# Shaping a minibinder for a Flavobacteriaceae lipocalin

Let's begin with an isoleucine. It sits beside a phenylalanine on a loop of our target, a lipocalin family protein from Flavobacteriaceae, making a greasy patch in a site rich in acidic side chains.

Here is the target: MKQIIIVLSAFILLSCNQNHKKEDLLGTWDIVSSIDIETGEVEEFPESDEELLAEFKSDSLYLIENSNPTNVFSWRINRDTLFLNEADTVYIKELTADKLVVEYDFIGMIRLELKKRKQ

And here is our starting minibinder, 72 residues long: MTEAERKVALRKFVANPSSLSAELKAKLEKAYKLATGEDFDRDLYQEFVFGASKEERKEFVEETLEILEELE

The two are predicted to dock like this:
Amino acid sequence: MKQIIIVLSAFILLSCNQNHKKEDLLGTWDIVSSIDIETGEVEEFPESDEELLAEFKSDSLYLIENSNPTNVFSWRINRDTLFLNEADTVYIKELTADKLVVEYDFIGMIRLELKKRKQ
Amino acid sequence: MTEAERKVALRKFVANPSSLSAELKAKLEKAYKLATGEDFDRDLYQEFVFGASKEERKEFVEETLEILEELE
């Protein structure tokens, strides 16, 4: 009986962290920085006339550059993981009302910071 | 270069080749052509990545970095 309880407790601790809700992602986000995790190299994208956006709609995620959609993905969320086109994984590291931090593999691990756009 | 440094170089190349030194840019253009059979073009690259499976993208990265290492 102790062994079963210990296993369940450990499993619960691993699975209960950072459950994010789809509704919290909906809307338009400015992409403000990227960091190469392995080297620490940072690129910052100023909030200027050049728009670099991620727009989460209920069934589609649009990447937008200067008012033009450059990419469209289907998306769904499970716990701390965002799945794009049912294949690519994006890890949600932080999600608040106005801040989103994600990590994903694009020729090395990238951390992306986004800020919720005011409407 | 280390493996991590080659990855950064390849990522910079596909995002903005002009961010690299002329020597490294030329090596990556050659490695890219050898890996894909095509000259690098950002729009064609984006079409490839968008349409490729996760495994195809991994194979592209691994092959291109291997060739880049050989050209060092």

Every structure and every effect on binding that follows comes from computation, with nothing measured at the bench.

The isoleucine is the target's I107, and binder residues K7, L10, R11 and V61 gather around it. The binder's R11, K12, R42 and R57 form salt bridges with target D36, E41, E65 and D88, respectively. Each variant edits the binder, starting from the best design so far, and is compared with that design.

## A4K and K54S

A4, on the first helix, rests against target E38, while K54, on the fourth, grazes target A87 and D88. Together the edits are predicted to weaken binding. The variant cannot be placed reliably, so we have no contacts to explain why.

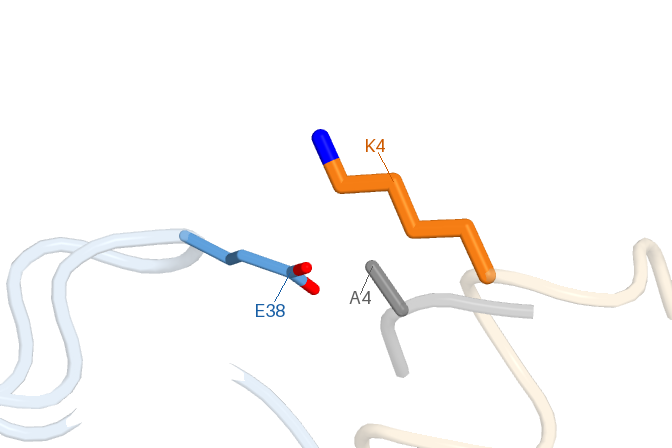
A4K near target E38, with the old side chain gray, the new one orange and the target's residues blue. These views use one predicted model apiece and draw its polar contacts as dashes; the discussion ignores those that don't recur across predictions.

## K7M and Y45M

K7 lies against target I107, and Y45, on the third helix, only brushes target F106 and I107. Predicted binding stays about level, and we keep the starting design. M7 still meets I107, while M45 finds no lasting partner. Packing gained and lost elsewhere may cancel out.

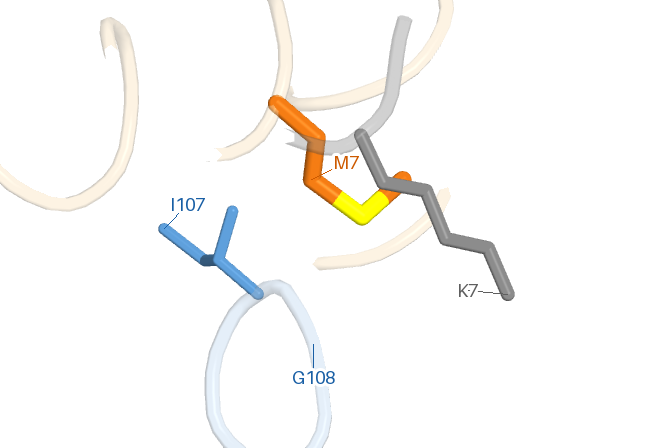
K7M beside target I107 and G108.

## K7I

Now the same lysine, next to target I107, becomes isoleucine. The result is a predicted loss, with no dependable pose. Since methionine is tolerated in the paired variant, this position may prefer a long, flexible chain to a branched one.

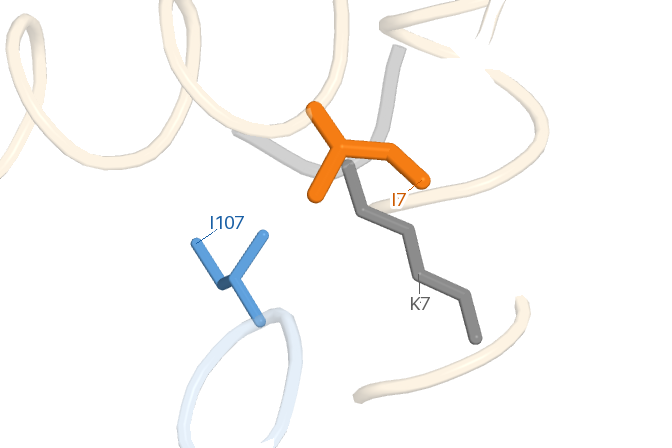
K7I beside target I107.

## Y45F

Here we remove the hydroxyl from Y45, at the fringe of target F106 and I107. The prediction is essentially unchanged, and the edit is not kept. F45 has no steady hold on the target, although binder V49 and F50 now reach target F106 and N71, respectively.

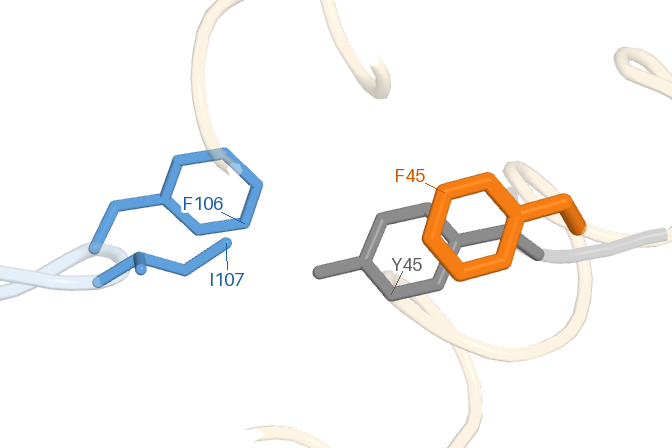
Y45F with target F106 and I107.

## V8Y

V8, a small side chain on the first helix, sits against target D36. Tyrosine brings a large predicted gain, and this becomes the best design so far. Y8 lies across target D36 and E41 and hydrogen bonds to target E43, while binder K12 moves its salt bridge from E41 to E43. The ring probably covers a stretch of acidic strand that valine cannot span.

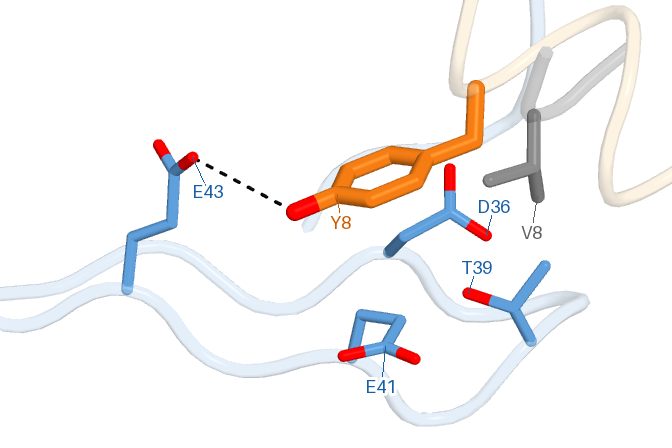
V8Y among target D36, T39, E41 and E43.

## Y8R and K54S

Next, arginine replaces that ring on target D36, E41 and E43. Serine replaces K54, which now hydrogen bonds to the backbone of target A87. The pair is predicted to weaken binding greatly. R8 forms a salt bridge with E41 but leaves D36 and E43, S54 loses touch, and the binder shifts. Either edit could be responsible.

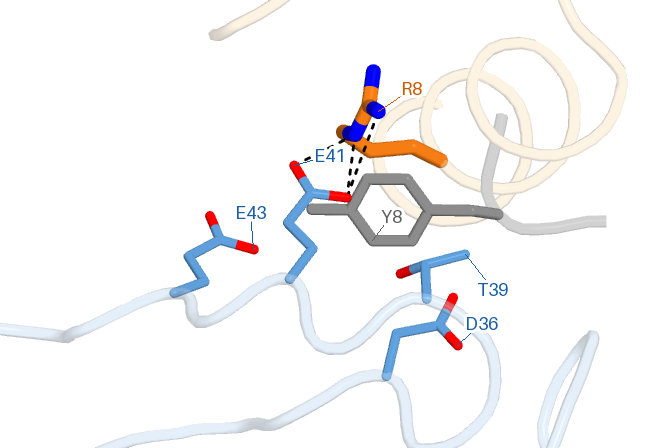
Y8R with target D36, T39, E41 and E43.

## R11I

Consider R11. It pairs with target D36, packs against target F106, I107 and I110, and hydrogen bonds to that loop's backbone. With isoleucine we get a large predicted loss and no trustworthy pose. Presumably a purely greasy side chain cannot replace arginine's polar bonds.

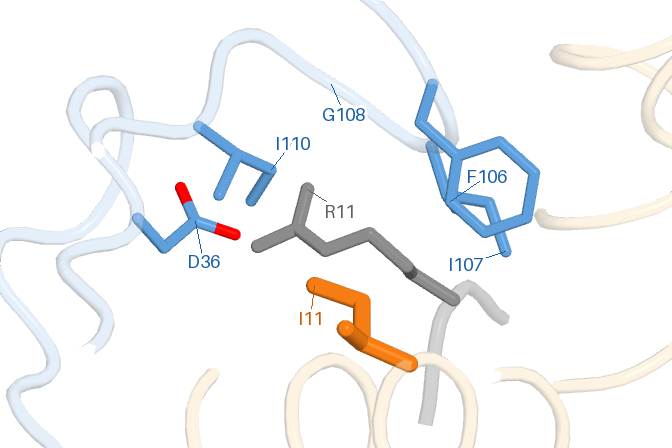
R11I with target D36, F106, I107 and I110.

## L10Y

Next door, L10 leans on target I107. Tyrosine here is predicted to weaken binding. Y10 still touches I107, but binder R11 stops packing there, and binder K7 loses a salt bridge it had made with target E38. The larger ring seems to disturb its neighbours.

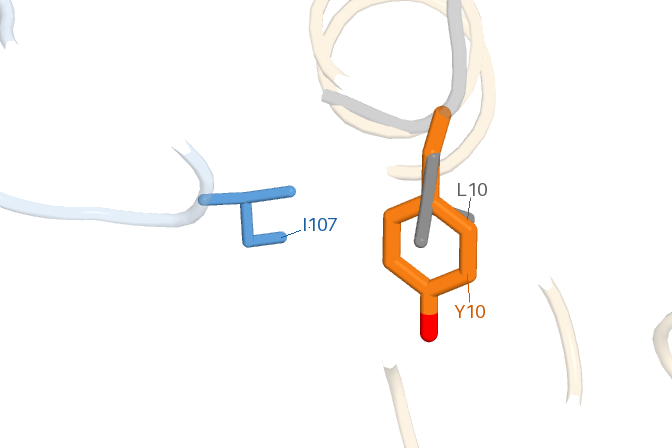
L10Y beside target I107.

## Y8S and K12E

Y8 covers target D36 and E41, and both it and K12 bond to target E43. Changing both gives a large predicted loss, and the model settles on no reliable placement. Serine would cover less surface and glutamate would face like charges, but we cannot separate those effects.

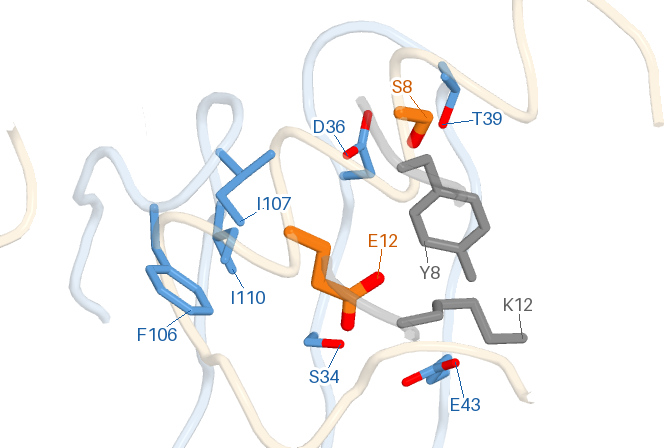
Y8S and K12E laid onto the earlier design's pose, with target residues including S34, D36, T39 and E43.

## L10Y and K54V

Tyrosine again replaces the leucine on target I107, now with valine replacing the lysine bonded to target A87's backbone. Predicted binding weakens. Binder K7 and R11 lose the same contacts as with L10Y alone, and V54 merely skims target D88. The tyrosine may be enough to account for this.

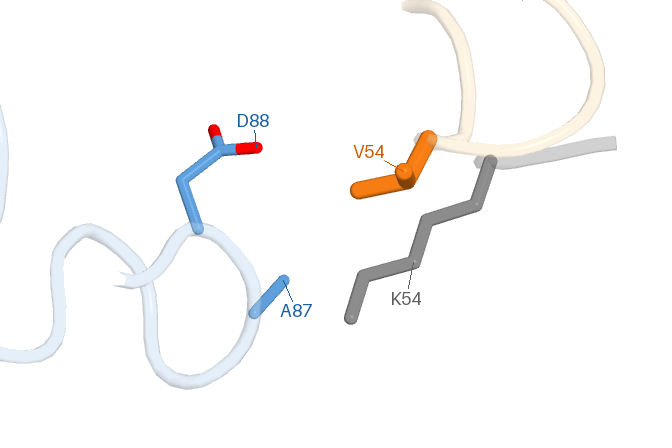
K54V near target A87 and D88.

## S19K and V49W

Neither S19, in a loop, nor V49, on the third helix, has a steady partner on the target. These edits are predicted to strengthen binding, and both join Y8 in the best design so far. W49 settles against target F106 and I107, while K19 only grazes target E43. Covering the greasy loop looks the likelier cause, though neither edit is made alone.

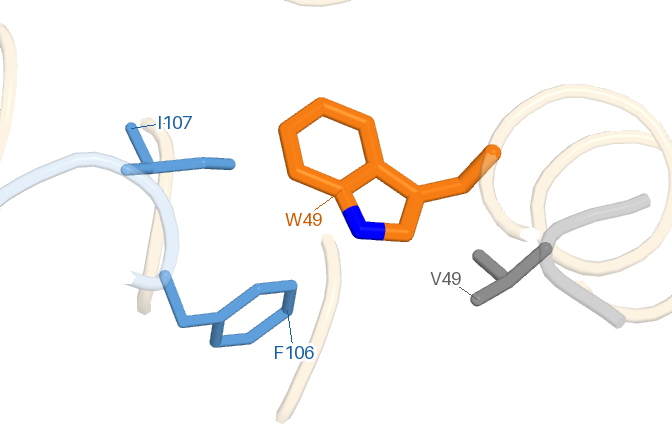
V49W beside target F106 and I107.

## Y8R and L34E

In this design Y8 rests on target D36 and E41, and L34, on the second helix, makes no consistent target contact. We see a predicted loss. R8 pairs with E41 but gives up D36, binder K12 loses target E43, and E34 stays unengaged. The new salt bridge apparently fails to replace the ring, though L34E may also contribute.

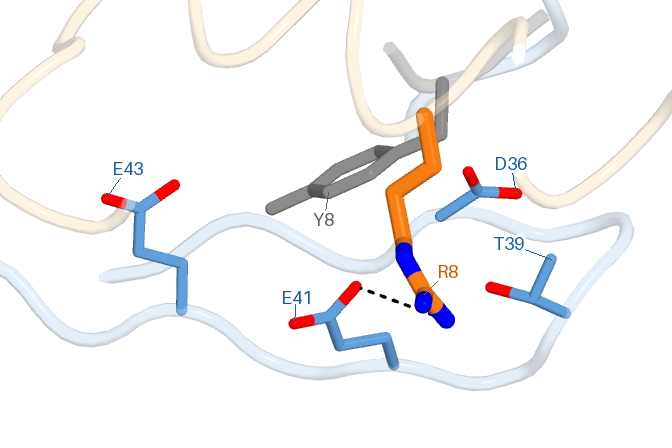
Y8R among target D36, T39, E41 and E43.

## L10R

What about arginine for the leucine against target I107? The predicted loss is large, and no credible pose emerges. A charged group is probably a poor partner for this hydrocarbon surface.

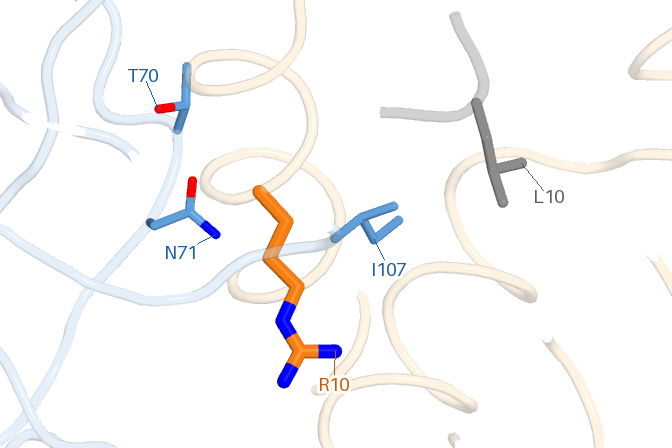
L10R laid onto the earlier design's pose, near target T70, N71 and I107.

## R11E

This edit reverses the charge of the residue linking target D36 to the F106 and I107 loop. It is predicted to weaken binding sharply, leaving no pose we can trust. Glutamate would likely repel D36, and its side chain cannot donate arginine's hydrogen bonds.

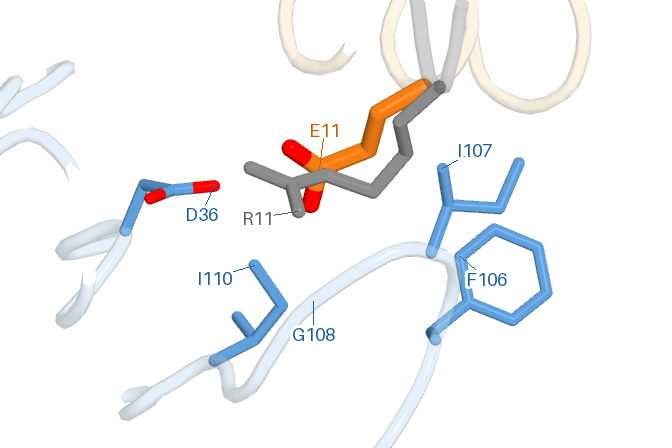
R11E with target D36, F106, I107 and I110.

## L10V

Now the leucine on target I107 gets shorter while staying hydrophobic. A large predicted loss follows. V10 still reaches I107, but the binder changes position, perhaps to close the gap. Together with tyrosine and arginine, this suggests that size matters here as well as greasiness.

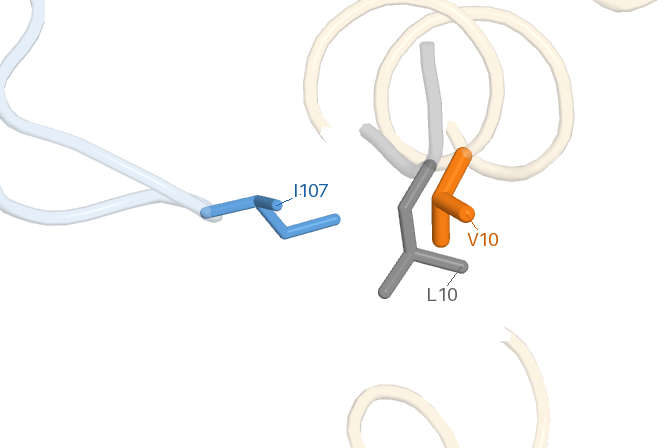
L10V beside target I107.

## Y8K

Lysine takes the place of the ring over target D36 and E41. On its own, this edit yields a predicted loss. K8 forms a salt bridge with E41 and leaves D36, while binder K12 switches from target E43 to E41. Even on this acidic surface, broad packing seems worth more than another positive charge.

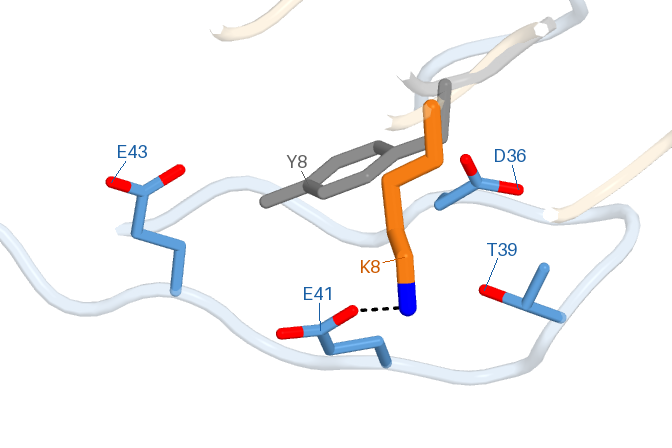
Y8K among target D36, T39, E41 and E43.

## Y8E and R11K

Here we change both Y8, on target D36 and E41, and R11, between D36 and the target's loop. Binding is predicted to weaken greatly. E8 puts a negative charge close to D36. K11 pairs with target D36 and E38 and touches target I107, but makes no backbone hydrogen bonds. The binder shifts, picking up other contacts while its K12 and R57 lose their salt bridges. Repulsion and lost anchoring may both contribute.

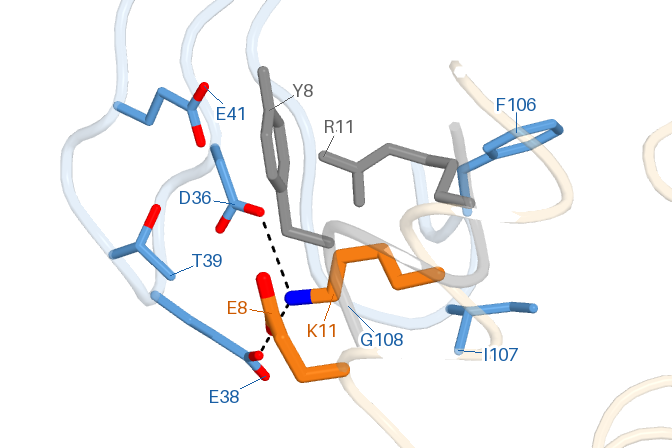
Y8E and R11K with target D36, E38, E41, F106 and I107.

## R11K and W49F

R11 holds target D36 and the loop backbone, and W49 covers target F106 and I107. Each edit keeps its residue's chemical class. The outcome is a large predicted loss. K11 retains the salt bridge and loop packing but drops the hydrogen bond to F106, and F49 no longer reaches I107. Arginine's branched tip and tryptophan's breadth may each matter.

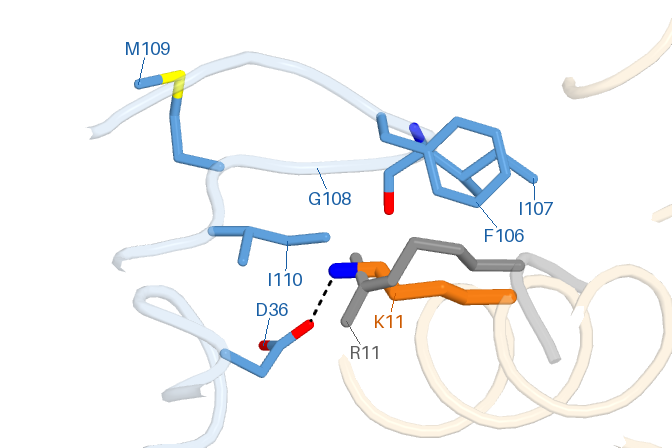
R11K with target D36 and F106 through I110.

## Y45F

Y45 still only brushes target F106 and I107, and we remove its hydroxyl with Y8, K19 and W49 in place. This time there is a predicted gain, and the edit is kept. F45 packs against F106. Perhaps W49, one helical turn away, creates a greasier setting that suits phenylalanine, which would explain why the same edit makes little difference in the starting design.

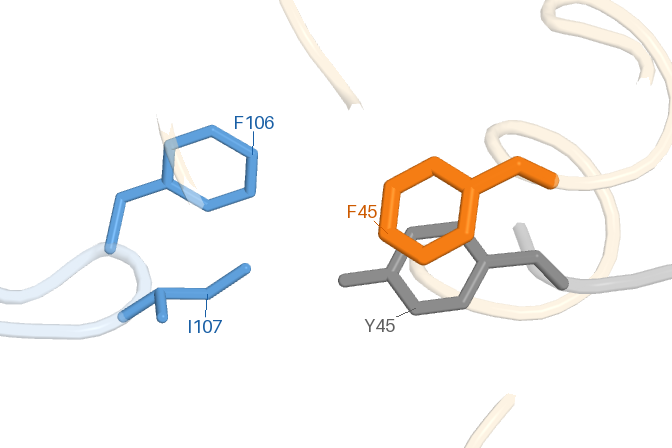
Y45F beside target F106 and I107.

## V8Y, S19K, Y45F and V49W together

That variant is our best overall: MTEAERKYALRKFVANPSKLSAELKAKLEKAYKLATGEDFDRDLFQEFWFGASKEERKEFVEETLEILEELE

Its four edits give a large predicted gain over the start, with a confidently modelled interface.

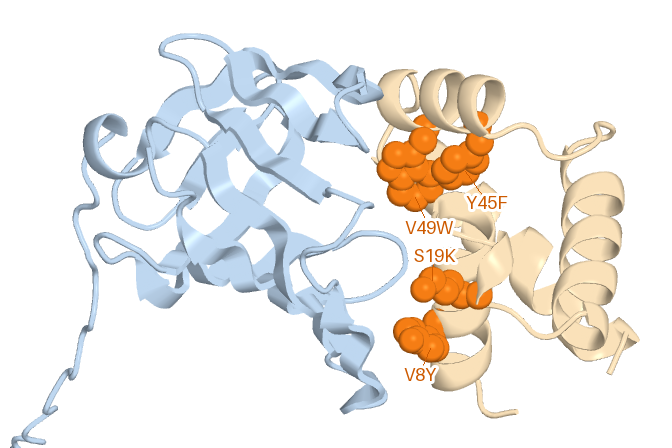
The whole final complex, with the target pale blue, the binder pale orange and side chains that differ from the start as orange spheres.

So what does this target want? The predictions favor arginine at binder position 11, tying target D36 to the backbone of target F106, I107 and G108. They favor a fitted hydrophobic cover for that loop, with leucine at 10, tryptophan at 49 and, in that company, phenylalanine at 45. Over target D36 and E41, they favor tyrosine at 8.

Around this core, binder K7, K12, R42 and R57 pair with target E38, E43, E65 and D88, while binder V14, F50 and V61 add packing, though most of these positions go untested alone.

The predictions argue against replacing R11, resizing or charging L10, putting isoleucine at 7, or placing acids at 8 and 12. And at position 8, they prefer the aromatic ring even to a complementary positive charge.